The binder covers a basic and partly aromatic surface of a MarR family transcriptional regulator, made up of a long loop, a nearby tryptophan and a short stretch of helix. All structures and binding effects described here are computed, and it would take experiments to confirm them.

Target sequence: MSIAVKRAYDEPAKDDGYRVLVERLWPRGMKKEAVPLDQWAKELAPSTALRKWFGHDPARWDGFRHRYAGELDGLVEHWQPLAERSARHKVTLIYSARDEEHNSALVLRDYLQNWLRTHGPR

Starting binder sequence: ELAEELRQLIQVLRELIQEYKQAVRDWKNPPRSASRQERREAKQMVEFIRDEIIDFMEQIAEQ

Modelled complex:
Amino acid sequence: MSIAVKRAYDEPAKDDGYRVLVERLWPRGMKKEAVPLDQWAKELAPSTALRKWFGHDPARWDGFRHRYAGELDGLVEHWQPLAERSARHKVTLIYSARDEEHNSALVLRDYLQNWLRTHGPR
Amino acid sequence: ELAEELRQLIQVLRELIQEYKQAVRDWKNPPRSASRQERREAKQMVEFIRDEIIDFMEQIAEQ
């Protein structure tokens, strides 16, 4: 079981496994060939209102984590298949944010890992 | 394959346009209890979505 995160601007690697873009918008300046994906999960990206509110402001990080997790509670049909895949094969969540410590992919990874601990295979 | 890629991009653009329209409605029709700050943020939401639409259109043009 493994869920990793990786910037869209970093070089793709064979051991990335199942590559999922978790952004609403395509990474700026990147042609499609440069960002190979198995899935573009735009439905899992944070809402427009939340992205505007967060504005990549580290002081709002704790609030962002809680609010985005709350949005994910309503998106089970979109993330559950991904969580189940990660139990069997590596999944890498691709993101485009410049801040590698305060981005939505980290929240999604933690969310899926926590769900698997409480609802995964016995 | 090229047609499917274009279809995905168009779907995202359509969703942004619908969000833009809703943001404009919210800005023009605020709750009576809305504060000055809340009214300002409603306008900023319109501007934020407009800028995202422009950026996305530029990304489509680069493909």

The 63-residue minibinder meets this surface with two helices. Helix 1 runs past target K32, W40, K42 and R24. Helix 2 lies against target T48, A49, R51 and K52, then follows the loop at L25 and R28. Each variant is made from the best design so far, the incumbent, and compared with it.

## Variant 1: D55H

D55H is predicted to stabilize the complex and becomes the incumbent. The aspartate, on helix 2, forms a salt bridge with target R28. Histidine instead hydrogen-bonds to R28 and rests against both it and target L25, while binder Q59 gains contact with target W26. The ring's added packing seems to outweigh the lost charge pair.

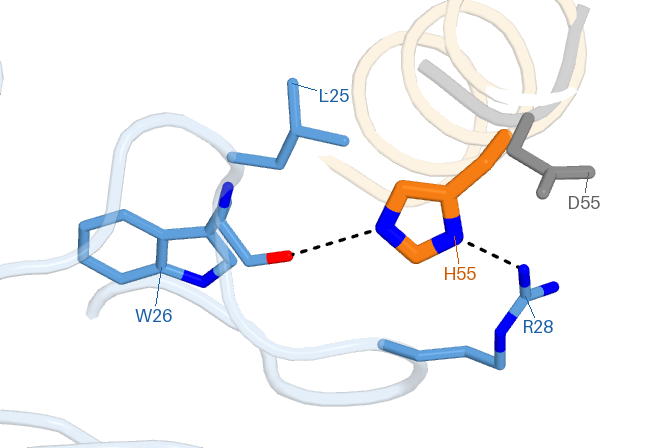
D55H, with the old side chain in gray, the new one in orange and target L25, W26 and R28 in blue. These views use one predicted model apiece and draw its polar contacts as dashes; a bond that most other predictions lack is treated as absent in the text.

## Variant 2: E52L and H55Q

E52L with H55Q is strongly disfavored by the calculation, and neither is kept. On helix 2, the pair removes the E52 salt bridge to target R51 and the histidine ring that meets target L25 and R28. No reliable bound arrangement emerges, and the damage cannot be assigned to either mutation alone.

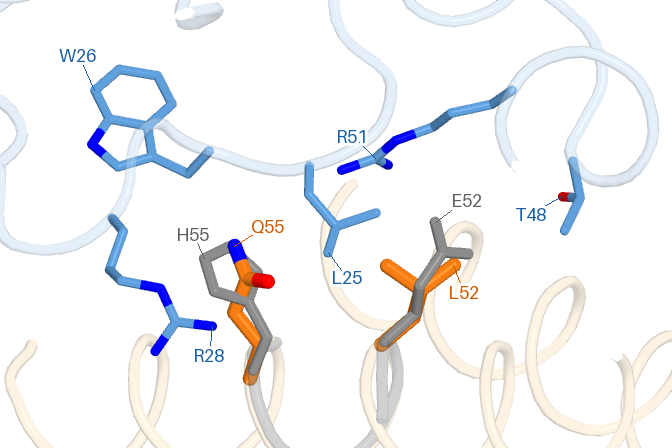
E52L and H55Q beside target L25, W26, R28, T48 and R51.

## Variant 3: E15W

E15W is expected to give a weaker binder, so the incumbent stays. Tryptophan on helix 1 spreads over target R24, K42 and E43 but gives up the salt bridge to R24. Binder Q11 gains a hydrogen bond to K42, while binder L9 and L16 lose touch with target W40 and R24, respectively. The bulky ring apparently costs more than it adds.

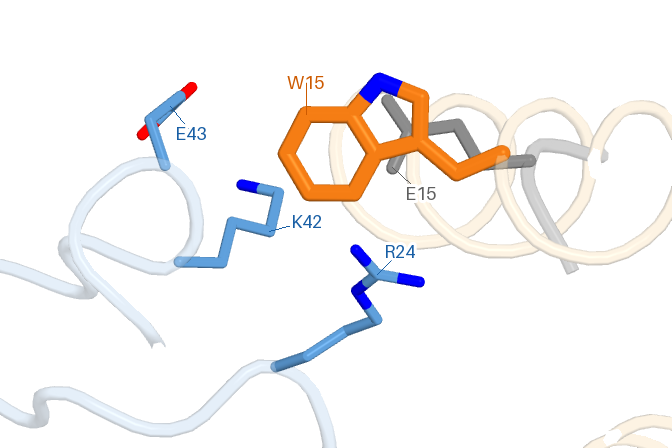
E15W with target R24, K42 and E43.

## Variant 4: E5R

E5R scores about level with the incumbent and is not adopted. Near the start of helix 1, glutamate lies against target K32 and pairs with its charge. Arginine keeps the packing and reaches target W26, but the salt bridge goes, as does the contact between binder H55 and target L25. These changes may cancel.

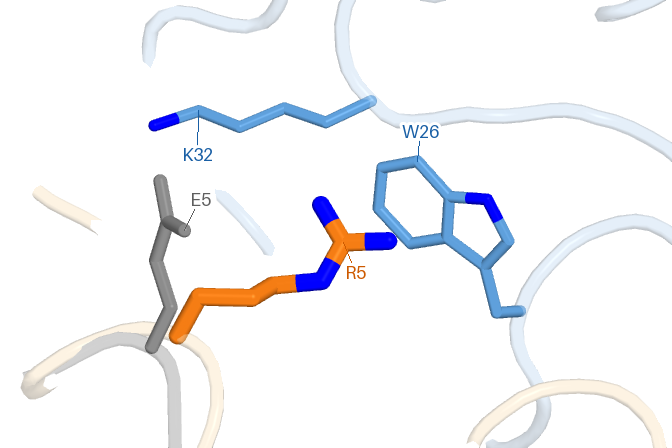
E5R next to target W26 and K32.

## Variant 5: E19D and E41D

Together, E19D and E41D are predicted to impair binding severely and are dropped. E19 on helix 1 forms a salt bridge with target R24 and a hydrogen bond with target T48, whereas E41 on helix 2 only grazes target K52. The variant cannot be placed with confidence. The old contacts cast suspicion on E19D, though this pair cannot isolate it.

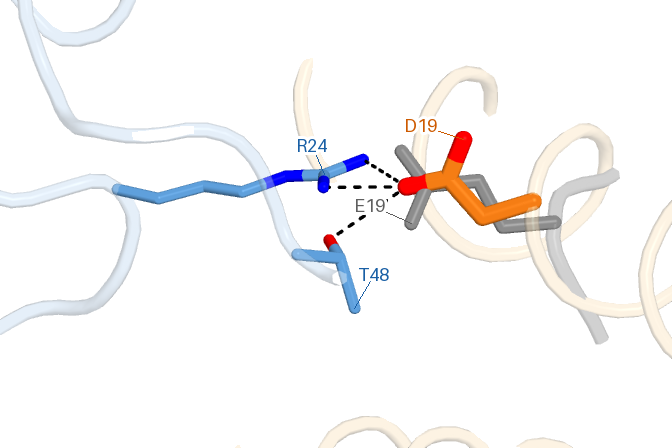
E19D with target R24 and T48.

## Variant 6: Q8Y and Q11R

The combination of Q8Y and Q11R scores far below the incumbent and is set aside. Both sit on helix 1, where Q8 leans on target W40 and Q11 has no consistent partner. Tyrosine might crowd W40, or arginine might be repelled by target K42, but without a dependable model of the complex both ideas are conjecture.

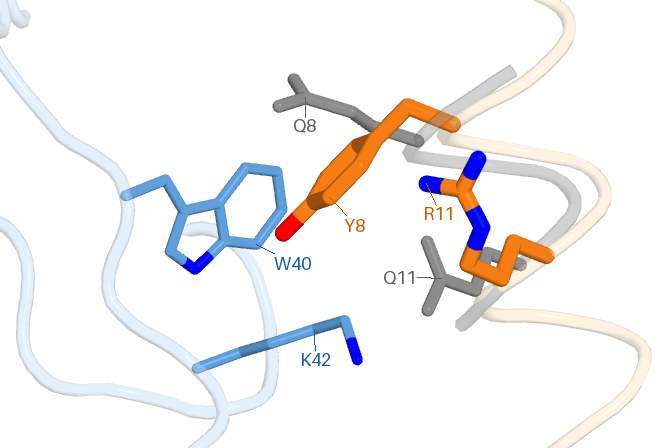
Q8Y and Q11R near target W40 and K42.

## Variant 7: Q44E

Q44E leaves predicted binding essentially unchanged, so Q44 stays. On helix 2, a marginal contact with target K52 becomes a salt bridge. Charge pairs often repay little more than the cost of shedding water, which may be the case here.

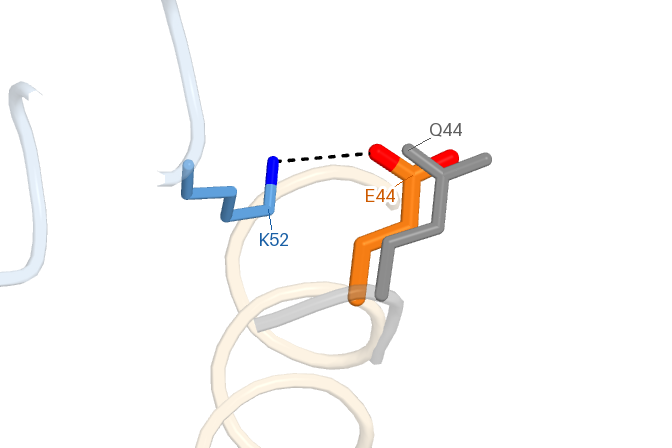
Q44E alongside target K52.

## Variant 8: E19D

E19D alone is predicted to destabilize the complex greatly and is rejected. It yields no trustworthy binding geometry and is enough to account for the result of variant 5. Aspartate keeps the charge but is one methylene shorter, suggesting that the binder needs glutamate's reach to engage target R24 and T48 together.

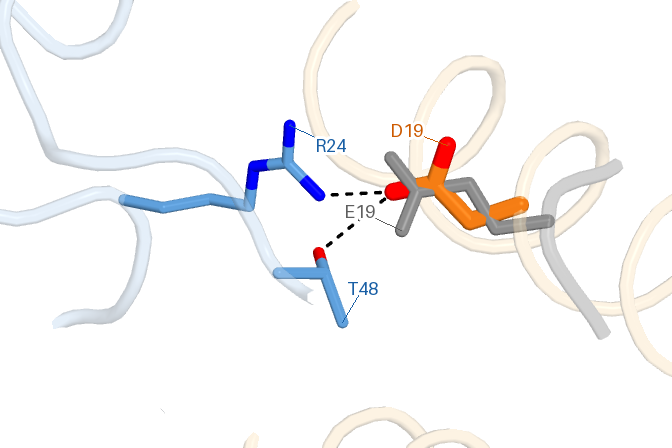
The E19D mutation beside target R24 and T48.

## Variant 9: M45F

The calculation is indifferent to M45F, and methionine is retained. Phenylalanine preserves the helix 2 packing against target A49 and K52 and extends it to T48. Elsewhere, binder L16 loses target R24 and binder H55 loses target L25, perhaps offsetting the added surface.

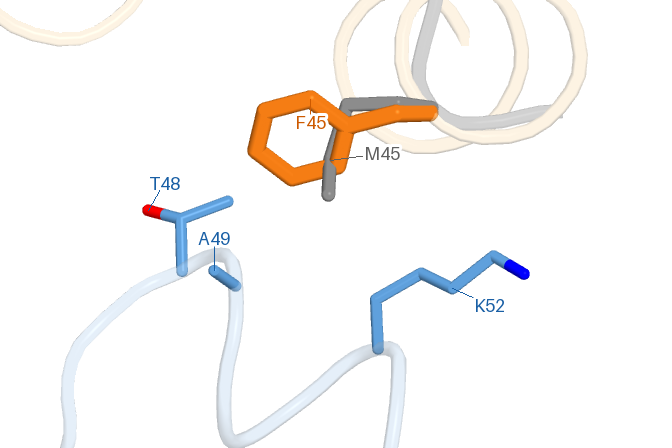
M45F with target T48, A49 and K52.

## Variant 10: E58Q

E58Q is expected to bind about as well as the incumbent and is not carried forward. In the incumbent, E58 on helix 2 only brushes target R28, and glutamine finds no lasting partner. Binder H55 also slips off target L25. The charge at position 58 seems to contribute little in this setting.

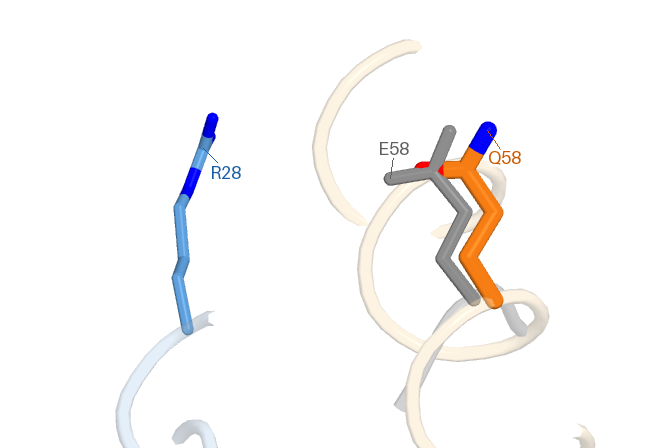
E58Q near target R28.

## Variant 11: M45E

M45E is heavily disfavored by the calculation and is discarded. Methionine rests on target A49 and K52, while the glutamate variant has no well-defined placement. Since phenylalanine is tolerated, this position probably needs nonpolar packing, and the nearby lysine is not enough to make an acid welcome.

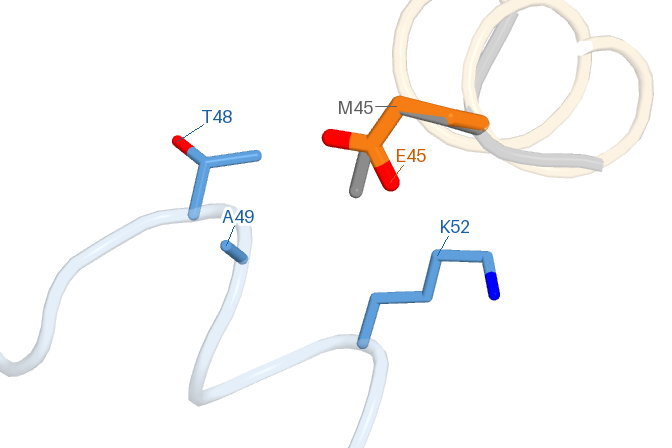
M45E laid onto the earlier design's pose, with target T48, A49 and K52.

## Variant 12: E19Q

E19Q is expected to make a much weaker binder, so E19 remains. Glutamine has the length of glutamate and can hydrogen-bond, but it cannot form the salt bridge to target R24, and the bound arrangement is again uncertain. Taken with E19D, this implies that both charge and length matter.

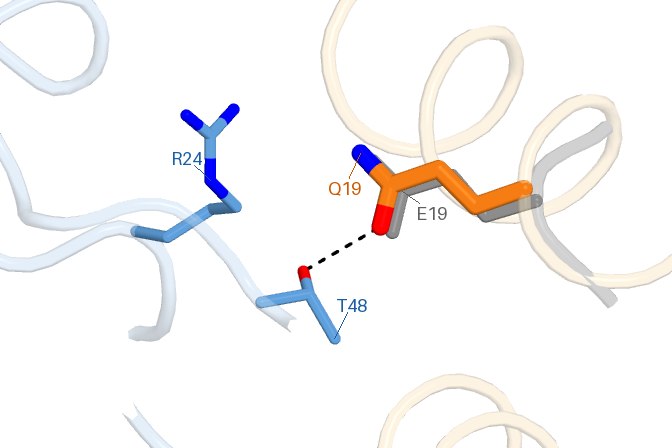
E19Q next to target R24 and T48.

## Variant 13: E5F

E5F is predicted to improve binding greatly and joins H55 in the new incumbent. Phenylalanine gives up the salt bridge to target K32 but still lies along that side chain, and it adds contacts with target W26 and W40. Binder H55 loses its contact with target L25. Arginine here reaches W26 with no net benefit, so the gain plausibly comes from a nonpolar ring that meets both tryptophans.

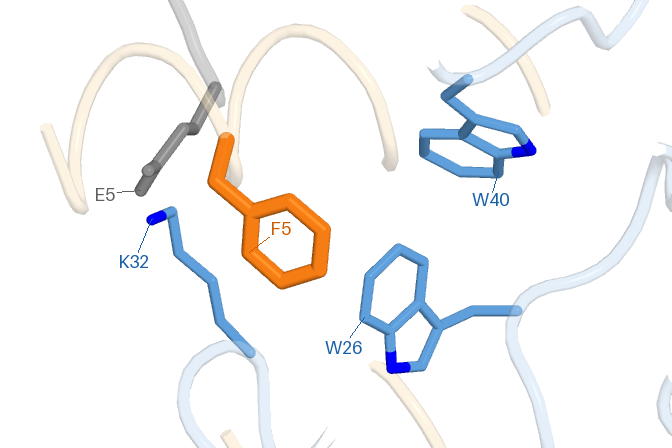
E5F with target W26, K32 and W40.

## Variant 14: F56T and E62L

F56T with E62L scores above the incumbent, and both helix 2 mutations are carried forward. Threonine surrenders most of the packing on target L25. Leucine settles against target G29, M30 and K31, a stretch that glutamate only skims.

Binder H55 regains L25 and hydrogen-bonds to the target W26 backbone, and binder E58 forms a salt bridge with target R28. Binder L16 loses target R24, and binder Q59 loses a hydrogen bond to the target P27 backbone. A closer overall fit to the loop may explain the gain, but neither mutation can be credited separately.

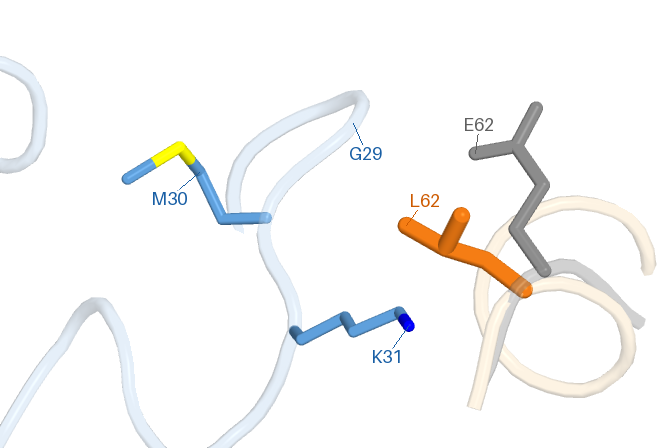
E62L beside target G29, M30 and K31.

## Variant 15: H55Y

H55Y makes little difference to the predicted stability of the complex, so histidine stays. Tyrosine also covers target L25 and R28, and it hydrogen-bonds to the backbone at W26 and R28, while binder L62 loses target K31. Either polar ring appears able to fill this role.

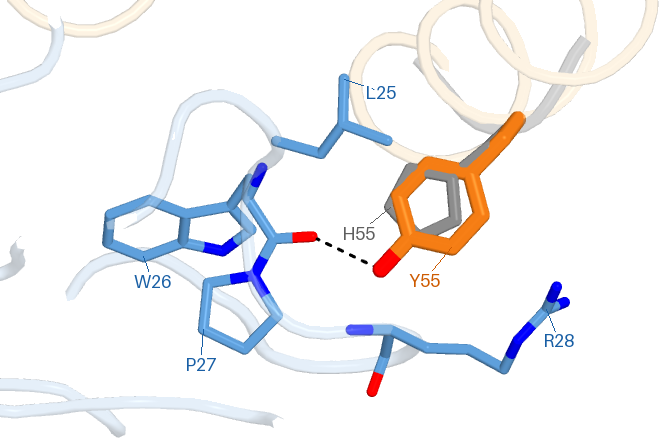
H55Y along target L25, W26, P27 and R28.

## Variant 16: E52R and Q59V

E52R with Q59V scores on a par with the incumbent, which is retained. Arginine keeps contact with target L25 but replaces the R51 salt bridge with a positive charge close to target R24 and R51. Valine, late in helix 2, keeps target W26 but loses R28 and the hydrogen bond to the G29 backbone. Binder L9 also loses W26.

The contacts do not explain why this is tolerated. The result does suggest that losing the R51 salt bridge is an incomplete explanation for variant 2.

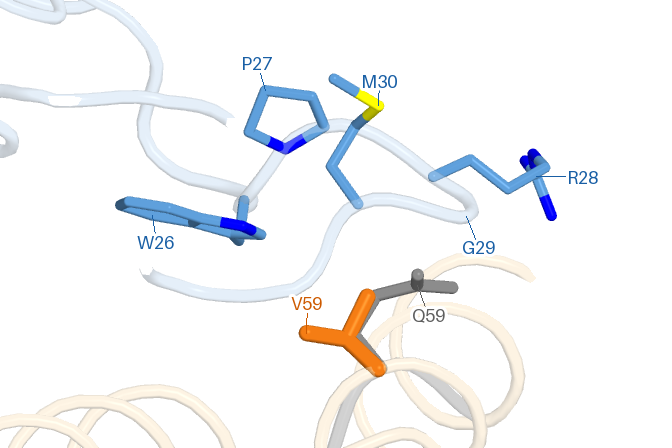
Q59V with the target loop from W26 to M30.

## Variant 17: F48Y and Q59N

The pairing of F48Y and Q59N is neither favored nor disfavored by the calculation and is not adopted. On helix 2, tyrosine covers target T48, R51 and K52 just as phenylalanine does. Asparagine stays against target W26 and hydrogen-bonds to its backbone, giving up the R28 and G29 contacts. Both substitutions tried at binder position 59 preserve packing with W26, which may be the more useful contact.

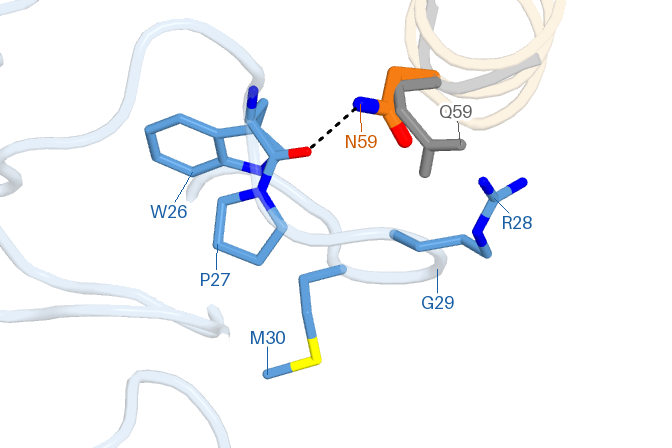
Q59N beside target W26, P27, R28, G29 and M30.

## The resulting design

The best design overall is variant 14, which carries E5F, D55H, F56T and E62L. It is expected to be a much stronger binder than the starting design, and its interface is modelled with confidence.

Final binder sequence: ELAEFLRQLIQVLRELIQEYKQAVRDWKNPPRSASRQERREAKQMVEFIRDEIIHTMEQIALQ

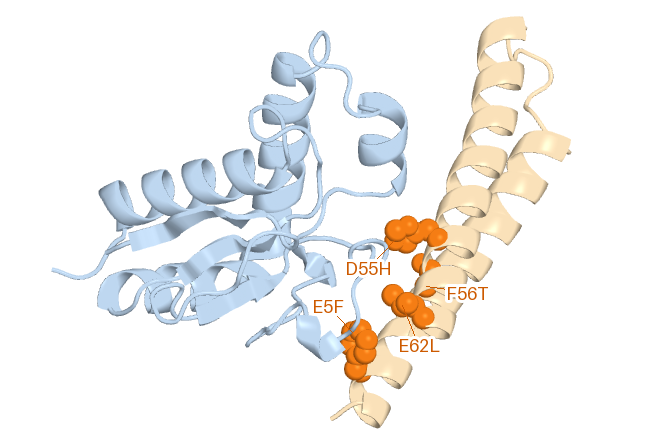
The whole final complex, with the target in pale blue, the binder in pale orange and the side chains that differ from the start as orange spheres.

## What the predictions favor

On binder helix 1, the predictions favor phenylalanine at position 5, against target W26, K32 and W40, and glutamates at 15 and 19, facing target R24. Position 19 also reaches target T48 and accepts neither the shorter acid nor the neutral amide. Binder Q8, L9 and V12 complete the cover over W40.

On helix 2, they favor a nonpolar side chain such as methionine or phenylalanine at 45, against target A49 and K52, and a hydrogen-bonding ring such as histidine or tyrosine at 55, against target L25 and R28. Leucine at 62, on the target loop, is favored in combination with threonine at 56. Positions 44 and 58 accept either glutamate or glutamine, while the latitude seen at 48, 52 and 59 rests only on paired mutations.

The changes to avoid in the binder are shortening or neutralizing E19, placing an acid at 45 or tryptophan at 15, and the pairs E52L with H55Q and Q8Y with Q11R. Although this surface is basic, extra negative charge brings no predicted benefit where it is tried. The calculations favor keeping the acids that meet target R24 while packing closely against the target's tryptophans and loop.